Antibody Fv designs against a Fusobacterium YopX domain protein

The target was a YopX protein domain-containing protein from Fusobacterium, possibly a single domain of it. Its site consisted mostly of loops, bordered by helices and rich in acidic and aromatic residues.

Target sequence: MSFEVITVGIFKGSSYVITHIDDGRYNWYCGYVEVPKNHIYFEQHYDDINDIECHGGLTYSGYRFRDGAYYIGFDTNHFDSEPCNNVVFVENECLNIIDQLIKLNN

Starting antibody Fv: VH: EVQLVQSGAEVKKPGESLKISCKGSGYRFEVSFLAWVRQMPGKGLEWMGMIDSYTSGTRYSPSFQGQVTISADKSITTAYLQWSSLKASDTAMYYCARFKSSSRYVLGYWGQGTLVTVSS VL: DIVMTQTPLSSPVTLGQPASISCRSSQSLLDSDGDNMLSWLQQRPGQPPRLLIYKASRRFSGVPDRFSGSGAGTDFTLKISRVEAEDVGVYYCMQSKEFPHTFGGGTKVEIK

The predicted pose of the binder on its target:
């Protein structure tokens, strides 16, 4: 299994990270979006986050990539994911998740 | 709030076609997954299949493959279940259900049901 | 297909007393992330199903804390600590570990 960071970006002050995973048979992407410390979902498990919507649903929550940074994430490892299994789709979803987080914090 | 509103009850004869609908609101329908579930009179629940509204890709239970068609029109946030030729054994309640947004493959929201009665 | 077997088929319960429903799967429901992909649904008379419990033990939003789920692998239990009149209905377990998703046969809870 291999793991590679493809994209690191910032949108409206929030960081996002896109990774690529290849397990020898299948490959997919993961999108990760930083949750700011002052957000209601900071340190919340993704199962308890019901107001953030993305393709395939949230599948990750935790500290990752740098000290003190909390992320929520999703992946393209689900049924019928072929059309979505690319960096462009995943990046747009990351940006959309950031917009949703901002809307909830207002 | 998340809402799934299904089309009204149907009374049909064997051999007729039918398309029932499930309209979603209060969420990003265009990136969601939706399932159809059958409940025959006096019986339990049967998972029929699902659709990804974004790709229009479908997955059917083997028991329903080739028996029904699942589709969606994301421009009007509506999913469909359709038969080309109804049988009496299609008499049942049909539910649509949306997966929870924060956990994969968890049926968190359900429509009110559409009763389909097929009789001569 | 993963076969889901529920027991008992019917559970008459005195009001205010506990109820316990068992669900067993023909294969492990544990996924690669360590989650048991088992949900519990309630169907009150004349109503659509509603989600109670997911991932074996997590309570869905708005579900009273008298409902609890436990178990792992192939053996799961739904408990109602004190049955109320509104809890009458049929309870289903459902696996979402692999396609097709499958339901148990249901357990009817009724007041005796």
């Amino acid at each position: 299994m291999s793991f590679e960071v493809i994209t690191v970006g910032i949108f409206k002050g929030s960081s996002y990270v896109i990774t690529h995973i290849d397990d020898g048979r299948y490959n997919w992407y993961c999108g990760y979006v930083e949750v700011p410390k002052n957000h209601i979902y900071f340190e919340q498990h993704y199962d308890d986050i019901n107001d953030i919507e993305c393709h395939g649903g949230l599948t990750y929550s935790g500290y990752r990539f740098r000290d003190g940074a909390y992320y929520i994430g999703f992946d393209t490892n689900h049924f019928d994911s072929e059309p979505c299994n690319n960096v462009v789709f995943v990046e747009n979803e990351c940006l959309n998740i950031i917009d949703q987080l901002i809307k909830l914090n207002n | 709030e998340v809402q799934l509103v299904q089309s009204g009850a149907e009374v049909k004869k064997p051999g007729e076609s039918l398309k029932i609908s499930c309209k979603g609101s209060g969420y990003r329908f265009e990136v969601s997954f939706l399932a159809w579930v059958r409940q025959m009179p006096g019986k339990g629940l049967e998972w029929m299949g699902m659709i990804d509204s974004y790709t229009s890709g479908t997955r059917y239970s083997p028991s329903f493959q080739g028996q029904v068609t699942i589709s969606a029109d994301k421009s009007i946030t509506t999913a469909y279940l359709q038969w080309s030729s109804l049988k009496a054994s299609d008499t049942a309640m049909y539910y649509c259900a949306r997966f929870k947004s924060s956990s994969r493959y968890v049926l968190g929201y359900w429509g009110q049901g559409t009763l389909v009665t097929v009789s001569s | 297909d993963i076969v889901m077997t529920q027991t008992p088929l019917s559970s008459p319960v005195t009001l205010g007393q506990p109820a316990s429903i068992s669900c067993r799967s023909s294969q492990s429901l544990l996924d690669s992330d360590g989650d048991n992909m088992l949900s519990w649904l309630q169907q009150r008379p004349g109503q659509p199903p509603r989600l109670l419990i997911y991932k074996a033990s997590r309570r869905f939003s708005g579900v009273p804390d008298r409902f609890s789920g436990s178990g792992a692998g192939t053996d799961f239990t739904l408990k109602i600590s004190r049955v109320e009149a509104e809890d009458v209905g049929v309870y289903y377990c459902m696996q979402s570990k692999e396609f097709p998703h499958t339901f148990g046969g249901g357990t009817k809870v009724e007041i005796k």

Antibody residues are marked HC (heavy chain) or LC (light chain), and unmarked residues belong to the target. Numbering is sequential along each chain, without an antibody numbering scheme. All structures and binding outcomes here were predicted by computer from modelled interfaces, and none was measured.

In the starting model, CDR-H3 lay along the target stretch from Y46 to L58. CDR-H1 met E53, CDR-H2 faced H55, F79 and D80, and the light chain reached Y46, D47, D48 and F79. Each design was made from, and compared with, the best one so far, called the current lead.

The first design, LC D31→N, left predicted binding about the same. Neither side chain made a lasting target contact from this CDR-L1 position, which probably explains why removing a negative charge mattered little, even against an acidic site. The starting antibody remained the current lead.

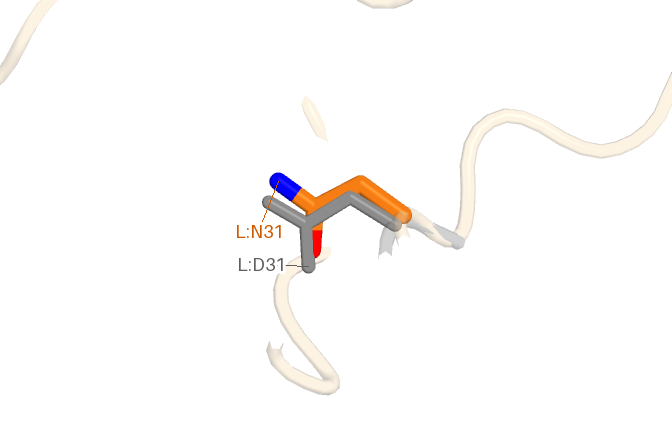
LC D31→N, with the old side chain gray and the new one orange; target residues, blue in close-ups, are too distant to appear here. Throughout, dashed lines are the polar contacts of just the one model drawn; only those that persist from model to model count as bonds in the text.

HC R28→Q + V31→Y + Y105→V was predicted to impair binding severely. In the current lead, HC R28 formed a salt bridge with E93 and hydrogen bonds to E53 and N96, HC V31 rested against C54 and H55, and HC Y105 lay against F79 and bonded to its backbone. The mutant could not be placed reliably on the target. Lost charge, crowding and a lost aromatic contact were all plausible causes, but could not be separated.

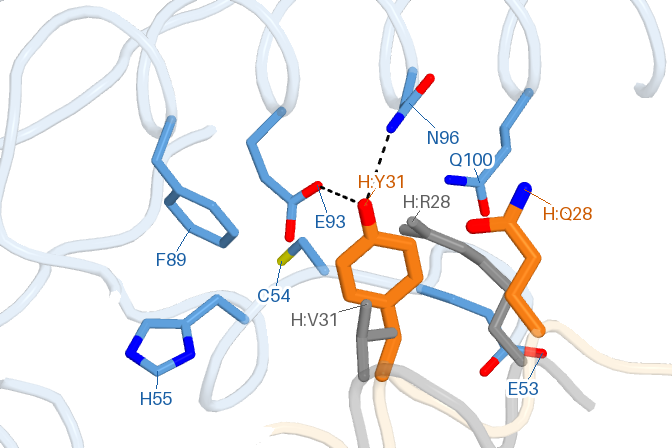
HC V31→Y and HC R28→Q, with target residues including E53, C54, H55, E93 and N96.

With HC R98→K, predicted affinity increased, and this design became the current lead. Both arginine and lysine formed a salt bridge with E53 from the base of CDR-H3. Nearby, HC S101 gained a hydrogen bond to the I52 backbone, while other contacts lapsed, including that of HC R104 with the D75 backbone. The smaller charged group may have let the loop settle better while preserving the ion pair.

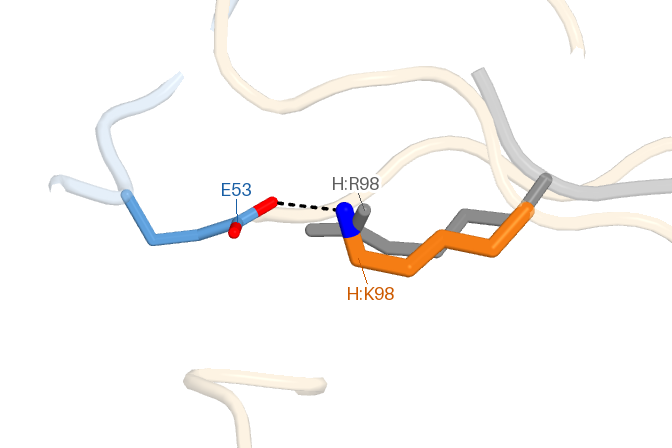
HC R98→K beside target E53.

HC Y27→T + S102→G + S103→G was a better predicted binder and was carried forward. In CDR-H3, HC S102 had hydrogen-bonded to the backbones of Y46 and I49, and HC S103 to D47. The glycines bonded through their own main chain, HC G102 with I49 and N50 and HC G103 with L58. In CDR-H1, HC Y27 had leaned on E53, whereas threonine only grazed E53 and Q100. Glycine's small size and flexibility may have brought the backbones together, although this design alone could not assign the credit.

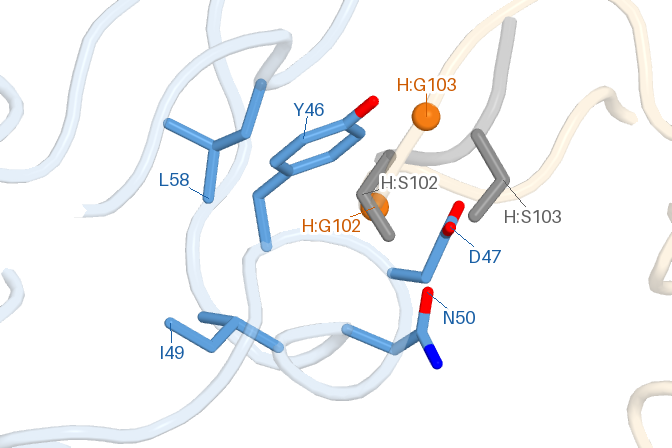
HC S102→G and HC S103→G, with target Y46, D47, I49, N50 and L58.

The predicted effect of HC K98→N was strongly negative. Lysine had paired with E53, and with the shorter, neutral asparagine no dependable model of the complex emerged. Since arginine and lysine both supported the salt bridge, a positive charge able to reach E53 appeared to be important here.

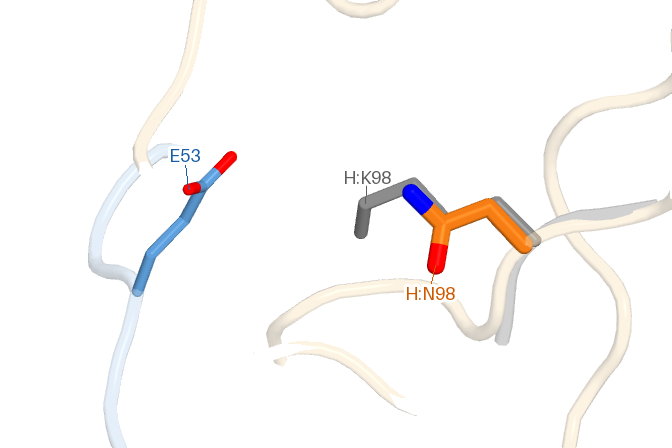
HC K98→N beside target E53.

HC S53→M was predicted to improve binding and joined the current lead. Neither residue at this CDR-H2 position touched the target consistently. Elsewhere, HC D52 came against D80 and HC K100 against N50, while HC V31 lost contact with H55 and HC G57 lost its bond to D80. These mixed shifts did not explain the gain.

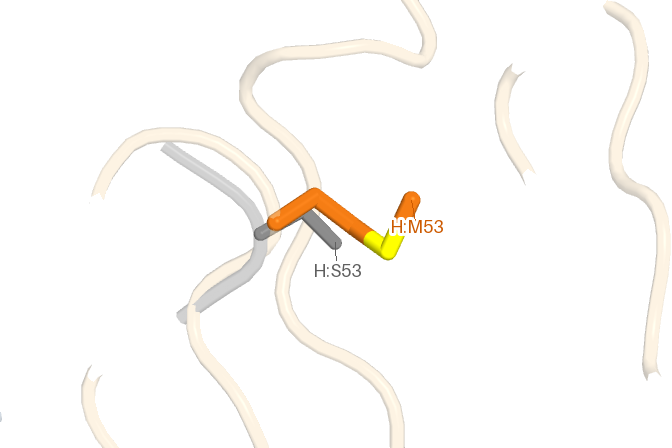
HC S53→M, with no target residue near enough to be drawn.

Predicted affinity decreased with HC D52→S. The CDR-H2 aspartate had hydrogen-bonded to H55 while sitting near the like charge of D80. Serine removed that repulsion and bonded to D80, but gave up H55, and HC F33 and HC Y54 also lost their contact with the histidine. Holding H55 among these aromatic rings was apparently worth more than relieving the charge conflict.

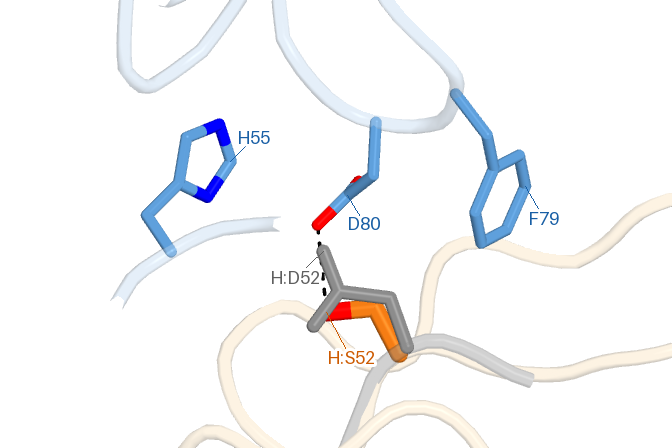
HC D52→S, with target H55, F79 and D80.

HC G103→S, which restored the starting residue, gave a poorer predicted binder. Serine recovered its hydrogen bond to D47, but the main-chain bond between HC G103 and L58 disappeared. This reversal isolated one of the three mutations adopted together and supported a contribution from glycine at HC 103, probably through backbone pairing.

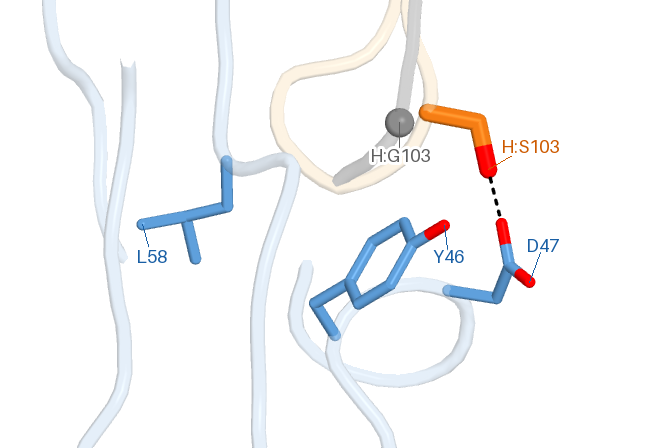
HC G103→S, with target Y46, D47 and L58.

HC G102→W sharply decreased predicted affinity. Tryptophan lay against Y46, D47 and N50 and bonded to the D47 backbone, but glycine's main-chain bonds to I49 and N50 were lost, along with the salt bridge from HC K100 to D47. The large ring probably pushed the loop out of its close fit.

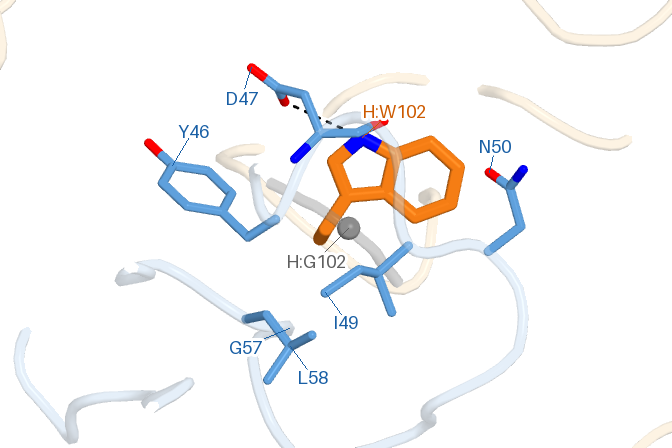
HC G102→W among target Y46, D47, I49, N50, G57 and L58.

HC G102→M was also a far poorer predicted binder. Methionine touched Y46, D47 and N50, again at the cost of the main-chain bonds to I49 and N50, and HC K100 lost its hydrogen bond and salt bridge to D47. A flexible side chain thus seemed to cause the same difficulty as a rigid ring.

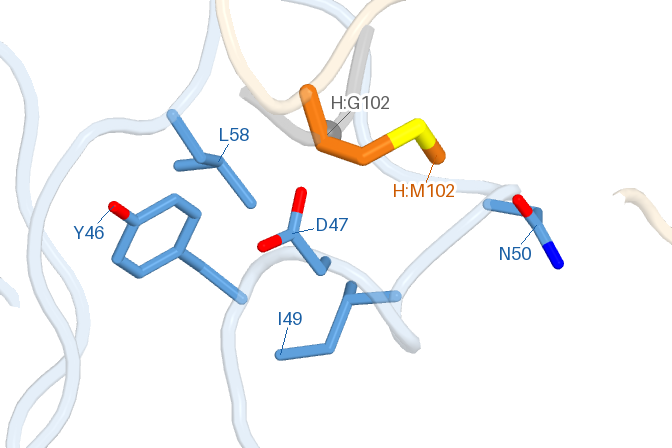
HC G102→M among target Y46, D47, I49, N50 and L58.

For HC R59→M + K100→Y + Y109→H, the predicted effect was strongly negative. HC M59 kept arginine's contact with F79, and HC H109 lost only a glancing contact with N50. HC Y100 still touched N50 and bonded to the D47 backbone, but could not replace lysine's salt bridge. HC G102 also switched its bonding from I49 and N50 to D47. The lost charge and shifted loop offered a likely explanation, though none of these mutations was tested alone.

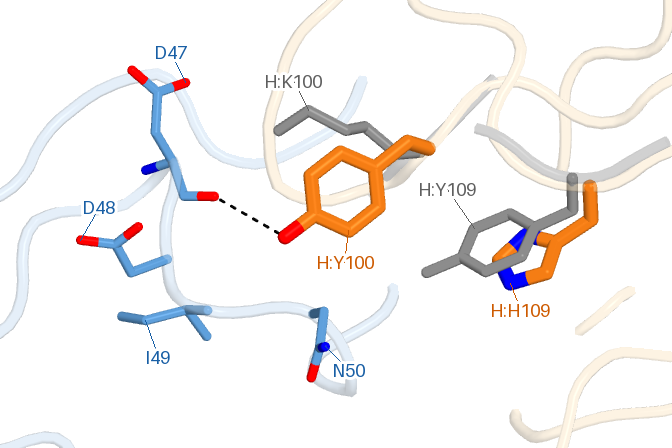
HC K100→Y and HC Y109→H, with target D47, D48, I49 and N50.

LC F99→L had an essentially neutral predicted effect and was not kept. The CDR-L3 phenylalanine had rested against F79, which leucine only brushed. F79 was also surrounded by HC F33, HC M50, HC R59 and HC Y105, so the light-chain ring may have been largely redundant.

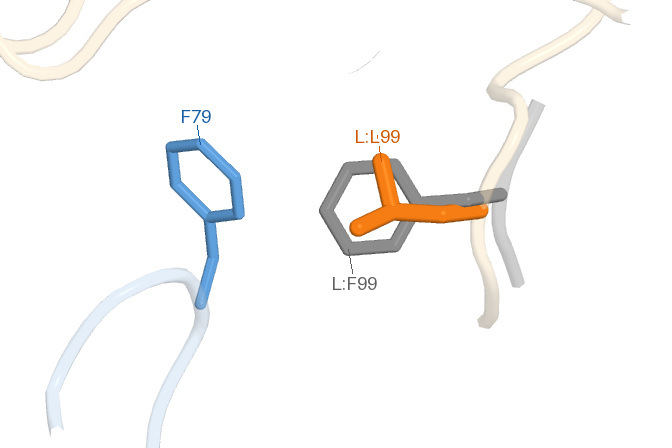
LC F99→L beside target F79.

HC Y54→I + T55→S + T58→D, all in CDR-H2, was predicted to impair binding greatly. Isoleucine retained tyrosine's contacts with H55 and F89 but lost C84. HC S55 bonded to D80 and touched P83 as threonine had, and HC 58 stayed at the fringe of F79. Farther away, HC K100 lost its salt bridge to D47. Reduced aromatic coverage or an extra negative charge facing an acidic target could have contributed, but the individual effects remained unresolved.

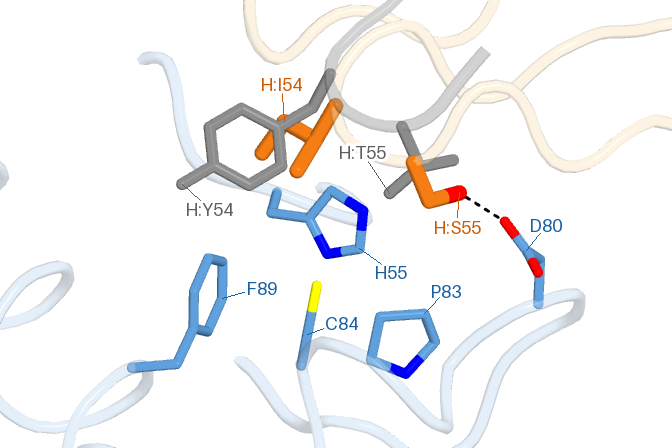
HC Y54→I and HC T55→S, with target H55, D80, P83, C84 and F89.

Predicted affinity decreased steeply with HC D52→M + G57→Y + G102→L. In the current lead, HC D52 bonded to H55, HC G57 lightly touched F79 and D80, and HC G102 bonded to I49 and N50. The mutant's position on the target was too uncertain for new contacts to be read. Larger side chains at any of these positions might have disrupted the fit.

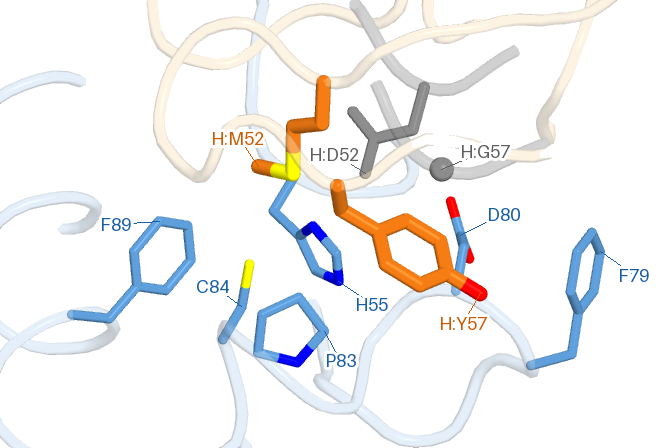
HC D52→M and HC G57→Y, with target residues including H55, F79, D80 and P83.

On its own, HC G102→L was a much poorer predicted binder. Leucine made broad contact from Y46 through N50 and with L58, yet the main-chain bonds to I49 and N50 vanished, as did the bond from HC K100 to the D47 backbone. Added surface contact evidently did not compensate. This mutation was enough for a large predicted loss, although that did not clear its two companions in the preceding design.

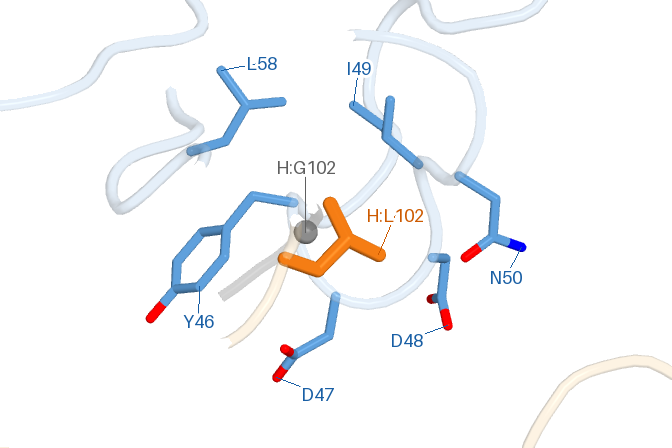
HC G102→L among target Y46, D47, D48, I49, N50 and L58.

HC G102→F was likewise predicted to impair binding severely. The ring pressed against Y46, D47, I49 and N50, replacing glycine's backbone bonds, and HC K100 lost its polar contacts with D47. Every bulky residue tried at HC 102 had fared similarly, suggesting that backbone pairing left little room for a large side chain.

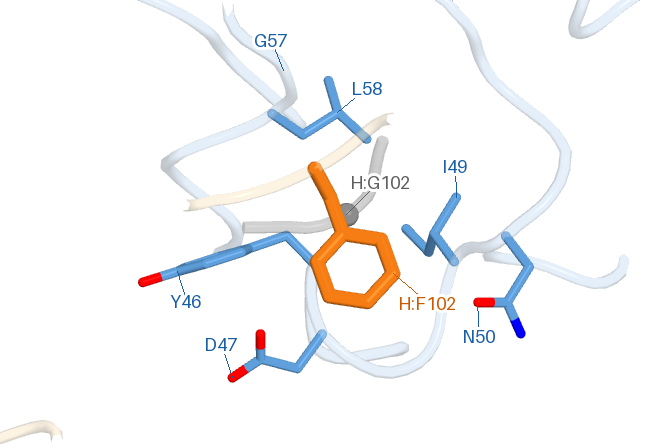
HC G102→F among target Y46, D47, I49, N50, G57 and L58.

HC S101→R had a negative predicted effect. Arginine kept the bonds to the N50 and L58 backbones, spread over N50 to E53 and added a salt bridge with E53. However, serine's hydrogen bond to the I52 backbone was lost, as was the salt bridge between HC K100 and D47. With HC K98 already paired to E53, another positive charge may have offered too little to offset the disturbance to CDR-H3.

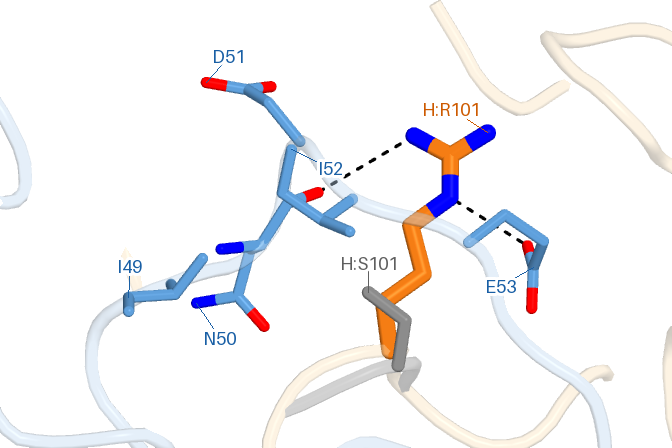
HC S101→R, with target I49, N50, D51, I52 and E53.

The best design overall was the sixth, carrying HC Y27→T + S53→M + R98→K + S102→G + S103→G with the light chain unchanged. It was a far better predicted binder than the starting antibody, and its interface was modelled with confidence.

Final sequence: VH: EVQLVQSGAEVKKPGESLKISCKGSGTRFEVSFLAWVRQMPGKGLEWMGMIDMYTSGTRYSPSFQGQVTISADKSITTAYLQWSSLKASDTAMYYCAKFKSGGRYVLGYWGQGTLVTVSS VL: DIVMTQTPLSSPVTLGQPASISCRSSQSLLDSDGDNMLSWLQQRPGQPPRLLIYKASRRFSGVPDRFSGSGAGTDFTLKISRVEAEDVGVYYCMQSKEFPHTFGGGTKVEIK

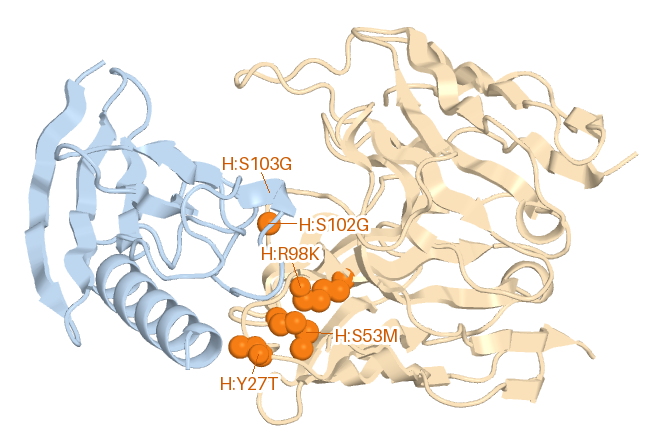
The whole final complex, with the target pale blue, the antibody pale orange and side chains that differ from the start as orange spheres.

Taken together, the predictions favored a CDR-H3 that lay backbone to backbone with the target around I49, N50 and L58. That meant small residues, with serine at HC 101 and glycine at HC 102 and HC 103. Positive side chains flanked this stretch: HC K98 met E53, where lysine was preferred to arginine, HC K100 met D47, and HC R104 met D75. HC R28 paired with E93, and LC K55 and LC R58 served the acidic patch around D47. Among these charged positions, only HC 98 was varied alone.

The favored interface also held H55 with a hydrogen bond from HC D52 and the rings of HC F33 and HC Y54, and surrounded F79 with largely aromatic and hydrophobic side chains. Methionine was preferred to serine at HC 53 for no evident reason, while LC 31 and LC 99 tolerated the mild mutations tried. The predictions argued against bulk at HC 101 to 103, removing the charge at HC 98, and trading the H55 bond for one to D80. New side-chain contacts did not pay when they came at the expense of CDR-H3's hydrogen bonds to the target backbone.